The target is an NYN domain-containing protein from Arabidopsis lyrata subsp. lyrata.

Target sequence: MAMDNPFFCRISLYLLLEIVYWANTKVFVDVDDCPIPNGLDTRELLVNIKTSLENQGYFGRVTVNFYGRRDRTECITQLLDVNIFNTFPGTIAQRRTRIFIDLLYRATETYKPQNFLIIMGDISNHKGFLKSIHKLKSKRRFNFLLAQPHKASEELHDAVSTEWLWESLTAGGGPINNLSESAQQF

Starting minibinder sequence: MSKKDRIREEINKRIEALFNIFVDLPPSDDKDEYRRLMKRYLKAKEEDELAEILKKLSALLAKVRAQM

Predicted structure:
Amino acid sequence: MAMDNPFFCRISLYLLLEIVYWANTKVFVDVDDCPIPNGLDTRELLVNIKTSLENQGYFGRVTVNFYGRRDRTECITQLLDVNIFNTFPGTIAQRRTRIFIDLLYRATETYKPQNFLIIMGDISNHKGFLKSIHKLKSKRRFNFLLAQPHKASEELHDAVSTEWLWESLTAGGGPINNLSESAQQF
Amino acid sequence: MSKKDRIREEINKRIEALFNIFVDLPPSDDKDEYRRLMKRYLKAKEEDELAEILKKLSALLAKVRAQM
Repeated sequence: MAMDNPFFCRISLYLLLEIVYWANTKVFVDVDDCPIPNGLDTRELLVNIKTSLENQGYFGRVTVNFYGRRDRTECITQLLDVNIFNTFPGTIAQRRTRIFIDLLYRATETYKPQNFLIIMGDISNHKGFLKSIHKLKSKRRFNFLLAQPHKASEELHDAVSTEWLWESLTAGGGPINNLSESAQQF
Repeated sequence: MSKKDRIREEINKRIEALFNIFVDLPPSDDKDEYRRLMKRYLKAKEEDELAEILKKLSALLAKVRAQM
């Protein structure tokens, strides 16, 4: 017999998976900051994002909101798990505020664990957004993931559980390792 | 900075303050009103509608603070 009761082991693993790995992931993409690679259709992009998430243990359902100008979003196919927002004012600040408000709205809708994957340019200077990330993390049912075209600041990297380069995420690749020994040898 | 942009900044402050109150609270009529006002704000384009949203968010914030 295993050291523990087999039913107890399965129940314990199930509870852990429910809390950390079975939580759904809501993805917010600023397509103006993070353009979709040429030749990659919406279904392929979703498969690649799901692959990257699953390789890091995030197995829940993935839904994606795309935000951007009409000319940047016209290549995106409306699907069941895809929402497209391209009719709001188009400044960088207004897009980021729209994403921020949508994230807050989603956070007030659910009482279950939720992952948020934020895909946009550097938000280090958006104090309200950063404050809300820290506030939501303190509730212990929200987890934050990040992808940007370039490595995030150390502060932002340390605020999220996992960071990808956008290029890697669109290819189903692995996350950034900011503890690289070669970077520290300078 | 435009008058619309100043109103939007004030709306964003109220949304953040109400968010910090509501995020872990159970369903309520006030929480539903907050979500409805956020949805209205995301669609609003004109100064008069923005001003009305700010007025309603300010009243909601005052109401919920008085109950704490």

Every structure and binding outcome described here comes from a computational prediction, and none is an experimental measurement.

The starting design is the first template, the best design so far against which each round is compared. The first replacement is N12D, in the binder's first helix, where N12 lightly brushes the target's T97 and I101. The change is predicted to destabilize the complex. D12 keeps the same faint contacts, so they do not explain the loss. One possibility is that a charge is costly beside the nonpolar I101, with no positive partner to offset it.

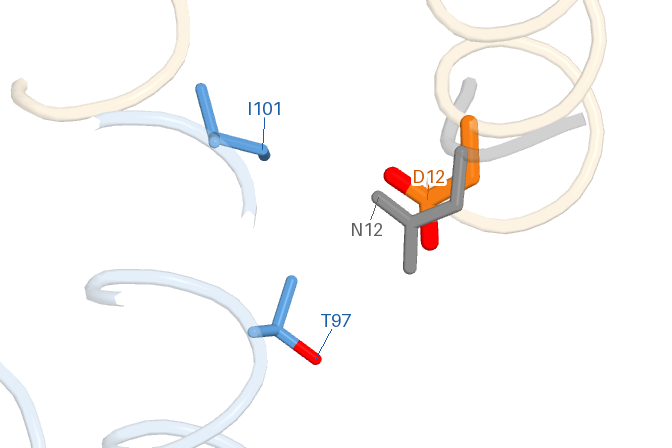
N12D beside the target's T97 and I101, with the old side chain gray, the new one orange and target residues blue. Dashes in these pictures mark polar contacts in a single prediction; some don't hold up in repeat predictions, and the text doesn't count them.

The second round makes K45E, reversing the charge of a binder loop residue that has no steady contact with the target. Predicted binding is essentially unchanged. E45 just grazes the target's T87, and the position seems too peripheral for the sign of its charge to matter. The template keeps K45.

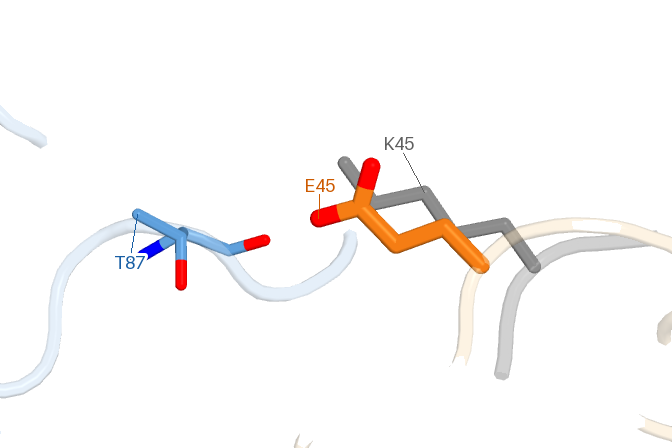
K45E, shown with the target's T87.

Round three tries P27Y in the loop between the binder's first two helices, where the proline rests against the target's Y111. This replacement is predicted to be harmless, though it brings no gain. A backbone hydrogen bond to Y111 takes the place of the packing, and the binder's M38 picks up a contact with the target's L104. The exchange appears to be an even one, and it is not carried forward.

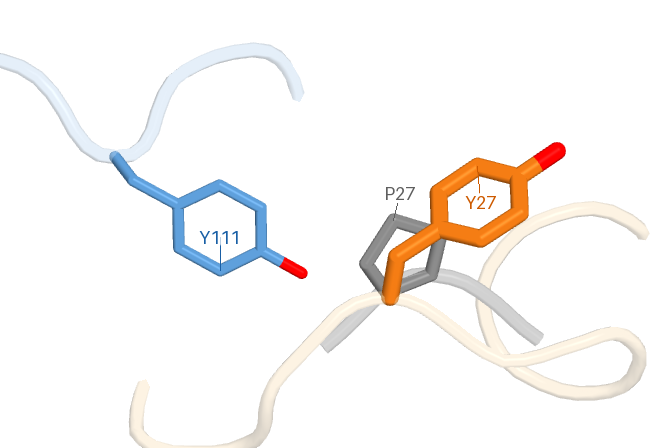
P27Y next to the target's Y111.

In round four, P27F puts phenylalanine in place of the same proline lying against the target's Y111. Again, predicted binding is about the same as the template's. F27 packs on Y111 as the proline does, and the binder's M38 again reaches the target's L104. This loop position evidently has room for an aromatic ring, but neither ring offers an advantage, so P27 stays.

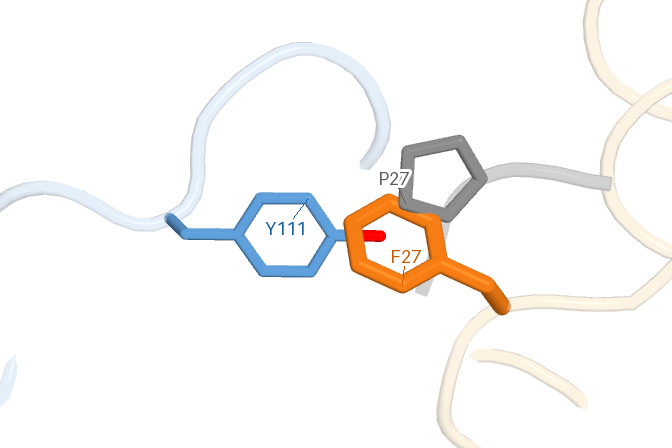
P27F next to the target's Y111.

Round five moves to the binder's second helix with R35W. The arginine lies against the target's Y105 and donates a hydrogen bond to the backbone of T108. The variant is a poorer predicted binder. W35 packs on the target's L104, Y105 and T108, but the backbone bond is gone. The binder's M38 and K39 also lose contact with Y105, and its K31 loses a hydrogen bond to the target's Y111. The rigid, bulky ring probably makes its own contacts at its neighbors' expense.

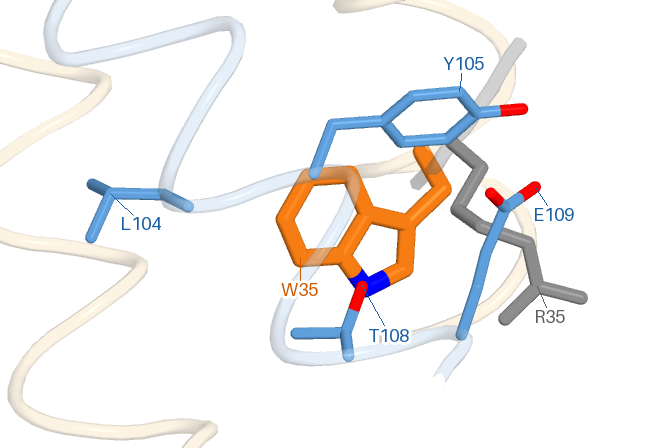
R35W with the target's L104, Y105, T108 and E109.

The replacement in round six is M38R, a turn farther along that helix, where the methionine packs on the target's I101 and Y105. It is predicted to destabilize the complex severely. The variant cannot be placed on the target with confidence, so its contacts are unknown. Methionine is flexible and nonpolar, which suits this hydrophobic surface, whereas arginine would probably have to bury a charge there.

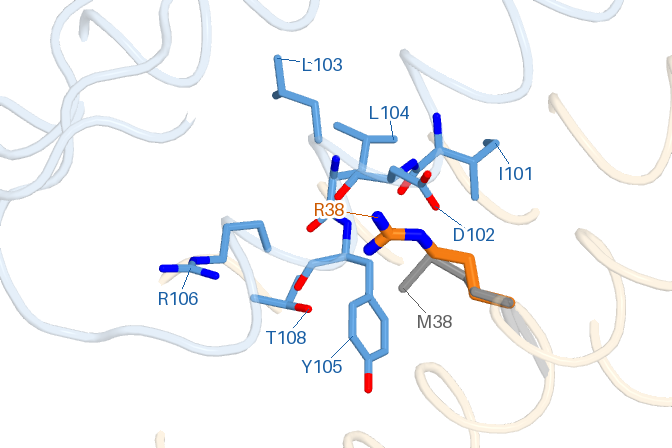
M38R laid onto the earlier design's pose, with the target's I101, D102, L103, L104, Y105, R106 and T108.

Round seven tests R8M, early in the binder's first helix, where the arginine only skims the target's Q94. The replacement is expected neither to help nor to hurt. M8 has no lasting contact with the target, and the binder's K39 comes away from the target's Y105. Neither lost contact seems to count for much on its own. The template retains R8.

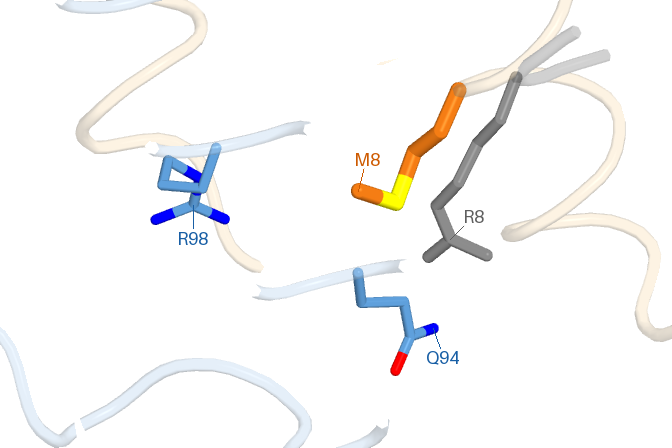
R8M with the target's Q94 and R98.

In round eight, A51E adds a negative charge to the binder's third helix, at an alanine that makes no steady contact with the target. Predicted binding stays where it is. The glutamate finds no partner on the target either, presumably because it sits outside the interface, and it is not adopted.

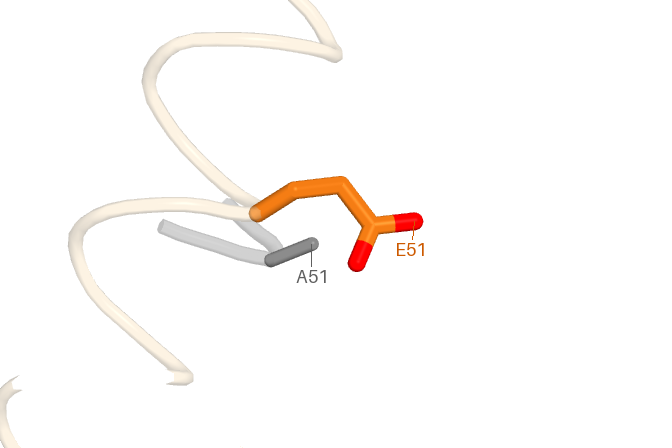
A51E, with no target residue close enough to be drawn.

Round nine makes Y41L in the binder's second helix, where the tyrosine is in slight contact with the target's T97 and I101. This change is expected to hurt. No reliable binding arrangement emerges for the variant, so any explanation is tentative. Leucine is hydrophobic too, but it is shorter and branched, and it may fail to fill the space that the flat ring occupies beside I101.

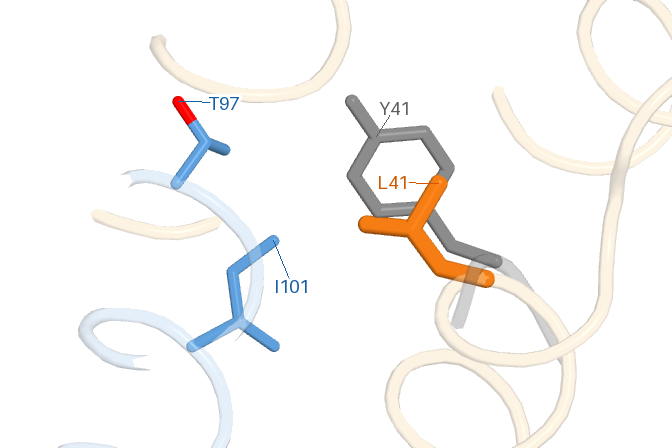
Y41L near the target's T97 and I101.

Another tyrosine in that helix is replaced in round ten, with Y34S. The binder's Y34 makes only a glancing contact with the target's T108. Predicted binding is reduced. S34 no longer holds any contact with the target, although the binder's M38 gains packing on the target's L104 and its L42 forms a backbone hydrogen bond with the target's R98. These contacts do not account for the decline. The ring may help support the binder's own fold, and serine is also a weak helix former.

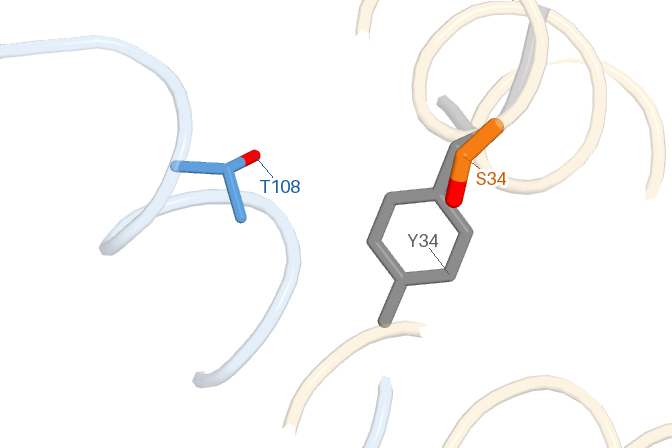
Y34S beside the target's T108.

Round eleven trims a side chain near the start of the binder with D5A, at an aspartate that brushes the target's Q94. The replacement is predicted to be harmless but no improvement. A5 does not maintain the contact, which suggests, as R8M does, that this end of the helix contributes little through Q94. D5 remains in the template.

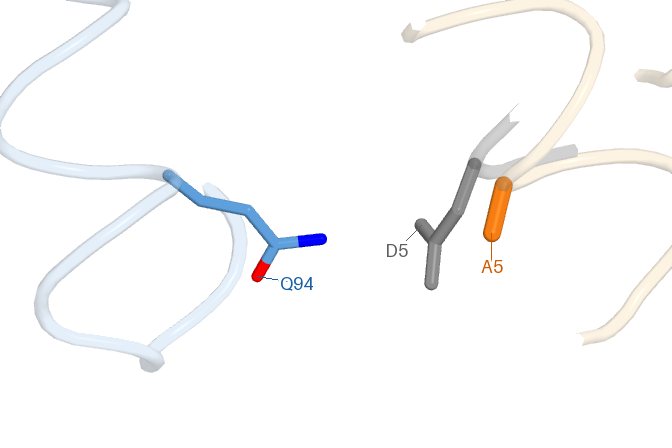
D5A beside the target's Q94.

For round twelve, the replacement is I15K, in the middle of the binder's first helix, where the isoleucine packs against the target's I101. The result is a much poorer predicted binder. Its position on the target is too uncertain to read contacts from. The likely cause resembles that for M38R: a close fit between nonpolar side chains gives way to a charged group, which must shed water to approach I101 and gets little in return.

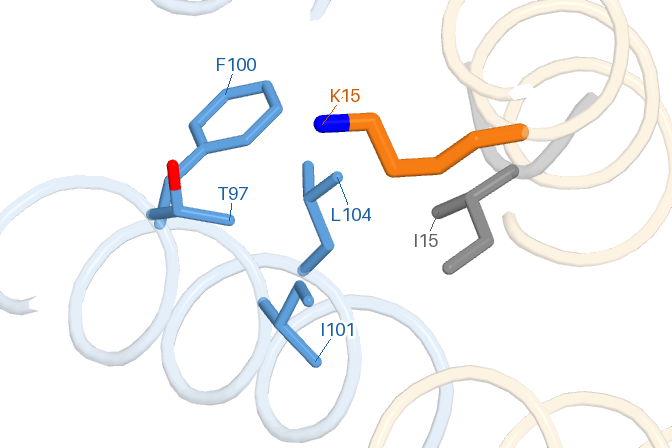
I15K with the target's T97, F100, I101 and L104.

Round thirteen introduces A17E in the same helix, at an alanine with no consistent target contact. Predicted binding is effectively unchanged. E17 also stays clear of the target, so an added negative charge seems to do nothing when no partner is within reach. The template keeps the alanine.

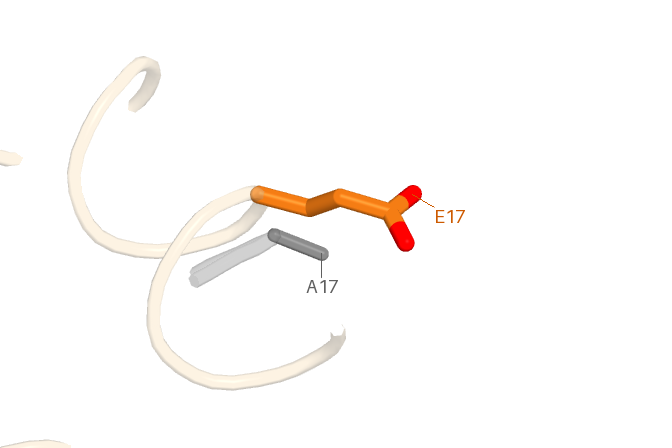
A17E, with no target residue near enough to appear.

Round fourteen reverses a charge with D24R, toward the end of the binder's first helix. The aspartate packs against the target's K139 and forms a salt bridge with it. The replacement is predicted to be harmful. R24 still packs on K139, but its positive charge now lies close to both that lysine and the target's K135. The binder's K31 also loses its hydrogen bond to the target's Y111. Exchanging attraction for repulsion is the probable reason for the loss.

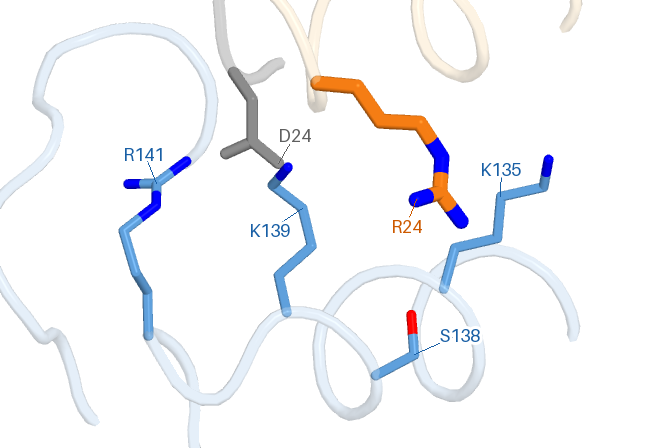
D24R with the target's K135, S138, K139 and R141.

Round fifteen returns to the binder's second helix with R35Y, replacing the arginine that packs on the target's Y105 and bonds to the backbone of T108. The variant is a poorer predicted binder, and the model gives no trustworthy placement for it. With tryptophan and tyrosine both falling short, the site seems to prefer arginine's long, flexible chain, which can lie along Y105 while its polar tip reaches toward T108.

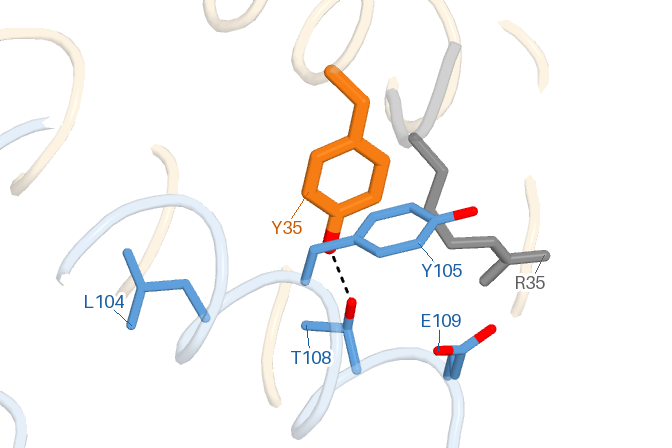
R35Y with the target's L104, Y105, T108 and E109.

In round sixteen, N20D changes an amide to a carboxylate in the binder's first helix, where the asparagine packs against the target's K135. This is predicted to stabilize the complex greatly, and the variant becomes the template. D20 keeps the packing and adds a salt bridge to K135. Elsewhere, the binder's E16 gains contact with the target's F100, its R35 now bonds to the target's T108 through the side chain instead of the backbone, and its K31 loses the hydrogen bond to the target's Y111. The gain most likely comes from adding a complementary charge with almost no change in shape. The same substitution is unfavorable at binder position 12, which faces uncharged residues.

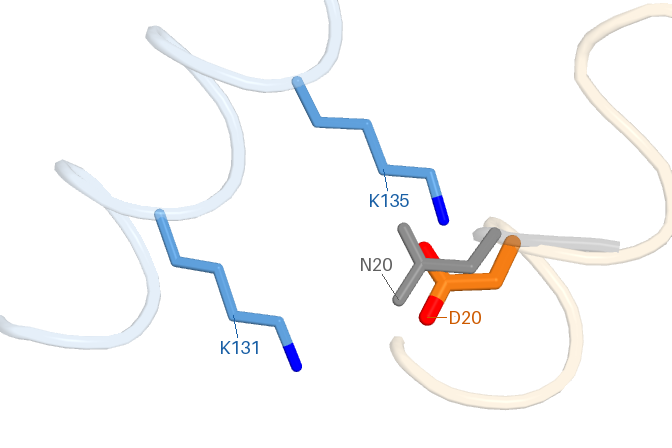
N20D with the target's K131 and K135.

Round seventeen applies D24R to the template that now carries D20. As before, the binder's D24 packs on the target's K139 and pairs with its charge. This time, predicted binding is sharply reduced. R24 stays against K139, putting like charges together, and the return of the bond between the binder's R35 and the backbone of the target's T108 does not compensate. The nearby D20 evidently cannot stand in for D24, and the template keeps both aspartates.

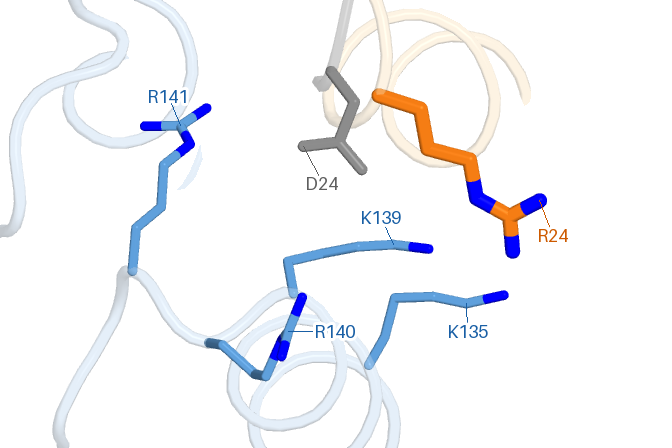
D24R with the target's K135, K139, R140 and R141.

Round eighteen makes K31Q at the start of the binder's second helix. In the current template, the lysine packs on the target's T108 but no longer bonds to Y111. The replacement is expected to help, and it joins D20 in the template. Q31 gives up the T108 packing and restores a hydrogen bond to Y111. Other contacts shift as well: the binder's N12 settles against the target's I101, its L42 reaches the target's Y105, and its F19 leaves the target's A107 and T108 for S132. The binder's V23 loses a backbone hydrogen bond to the target's R141. A shorter, neutral amide may be a better partner for the tyrosine, though the wider adjustment could also contribute.

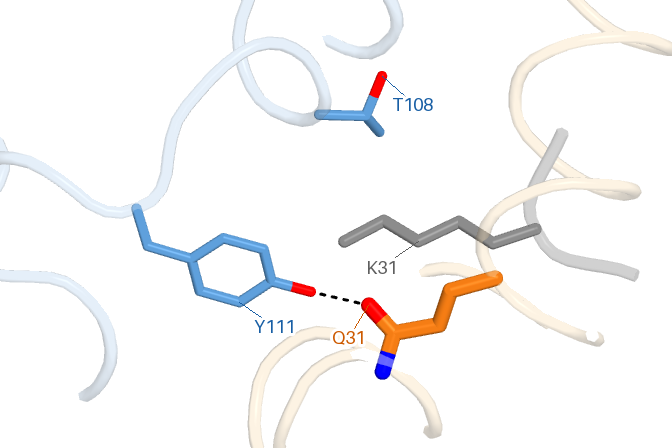
K31Q with the target's T108 and Y111.

The best design overall carries N20D and K31Q. It is a far better predicted binder than the starting design, and its interface is modelled with confidence.

Final minibinder sequence: MSKKDRIREEINKRIEALFDIFVDLPPSDDQDEYRRLMKRYLKAKEEDELAEILKKLSALLAKVRAQM

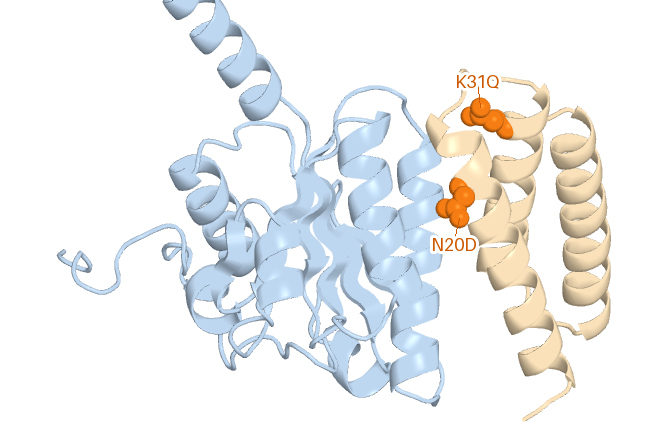
The whole final complex, with the target pale blue, the binder pale orange and the side chains that differ from the start as orange spheres.

The predictions favor a binder that covers the target's hydrophobic patch at I101, L104 and Y105 with nonpolar and aromatic side chains. In the final design, the binder's I15 and Y41 pack on I101, and its M38 lies on L104 and Y105. The binder's F19 reaches the target's L104, S132 and L136, and its L42 meets the target's R98, D102 and Y105, although neither position is tested by replacement. Positive charges at binder positions 15 and 38 are among the most damaging changes, and a negative charge at 12 is also disfavored. The tyrosines at 34 and 41 are worth keeping, even though their target contacts look slight in the starting design.

Beside that patch, the target's lysines call for acidic partners. The binder's D20 forms salt bridges with both K131 and K135 in the final design, and its D24 pairs with K139. Arginine at position 24 is disfavored with or without D20. Acidic side chains appear to pay off only when they face such a partner, since glutamate at binder positions 17, 45 or 51 makes no predicted difference.

Around the target's T108 and Y111, the predictions favor flexible, polar side chains on the binder's second helix: glutamine at 31 to bond with Y111, and arginine rather than an aromatic ring at 35 to lie across Y105 and T108. Binder position 27 accepts proline, phenylalanine or tyrosine, and positions 5 and 8 tolerate the nonpolar replacements tried. The predicted gains come from modest changes at residues already touching the target, which match its charges and hydrogen-bonding groups while preserving the hydrophobic center.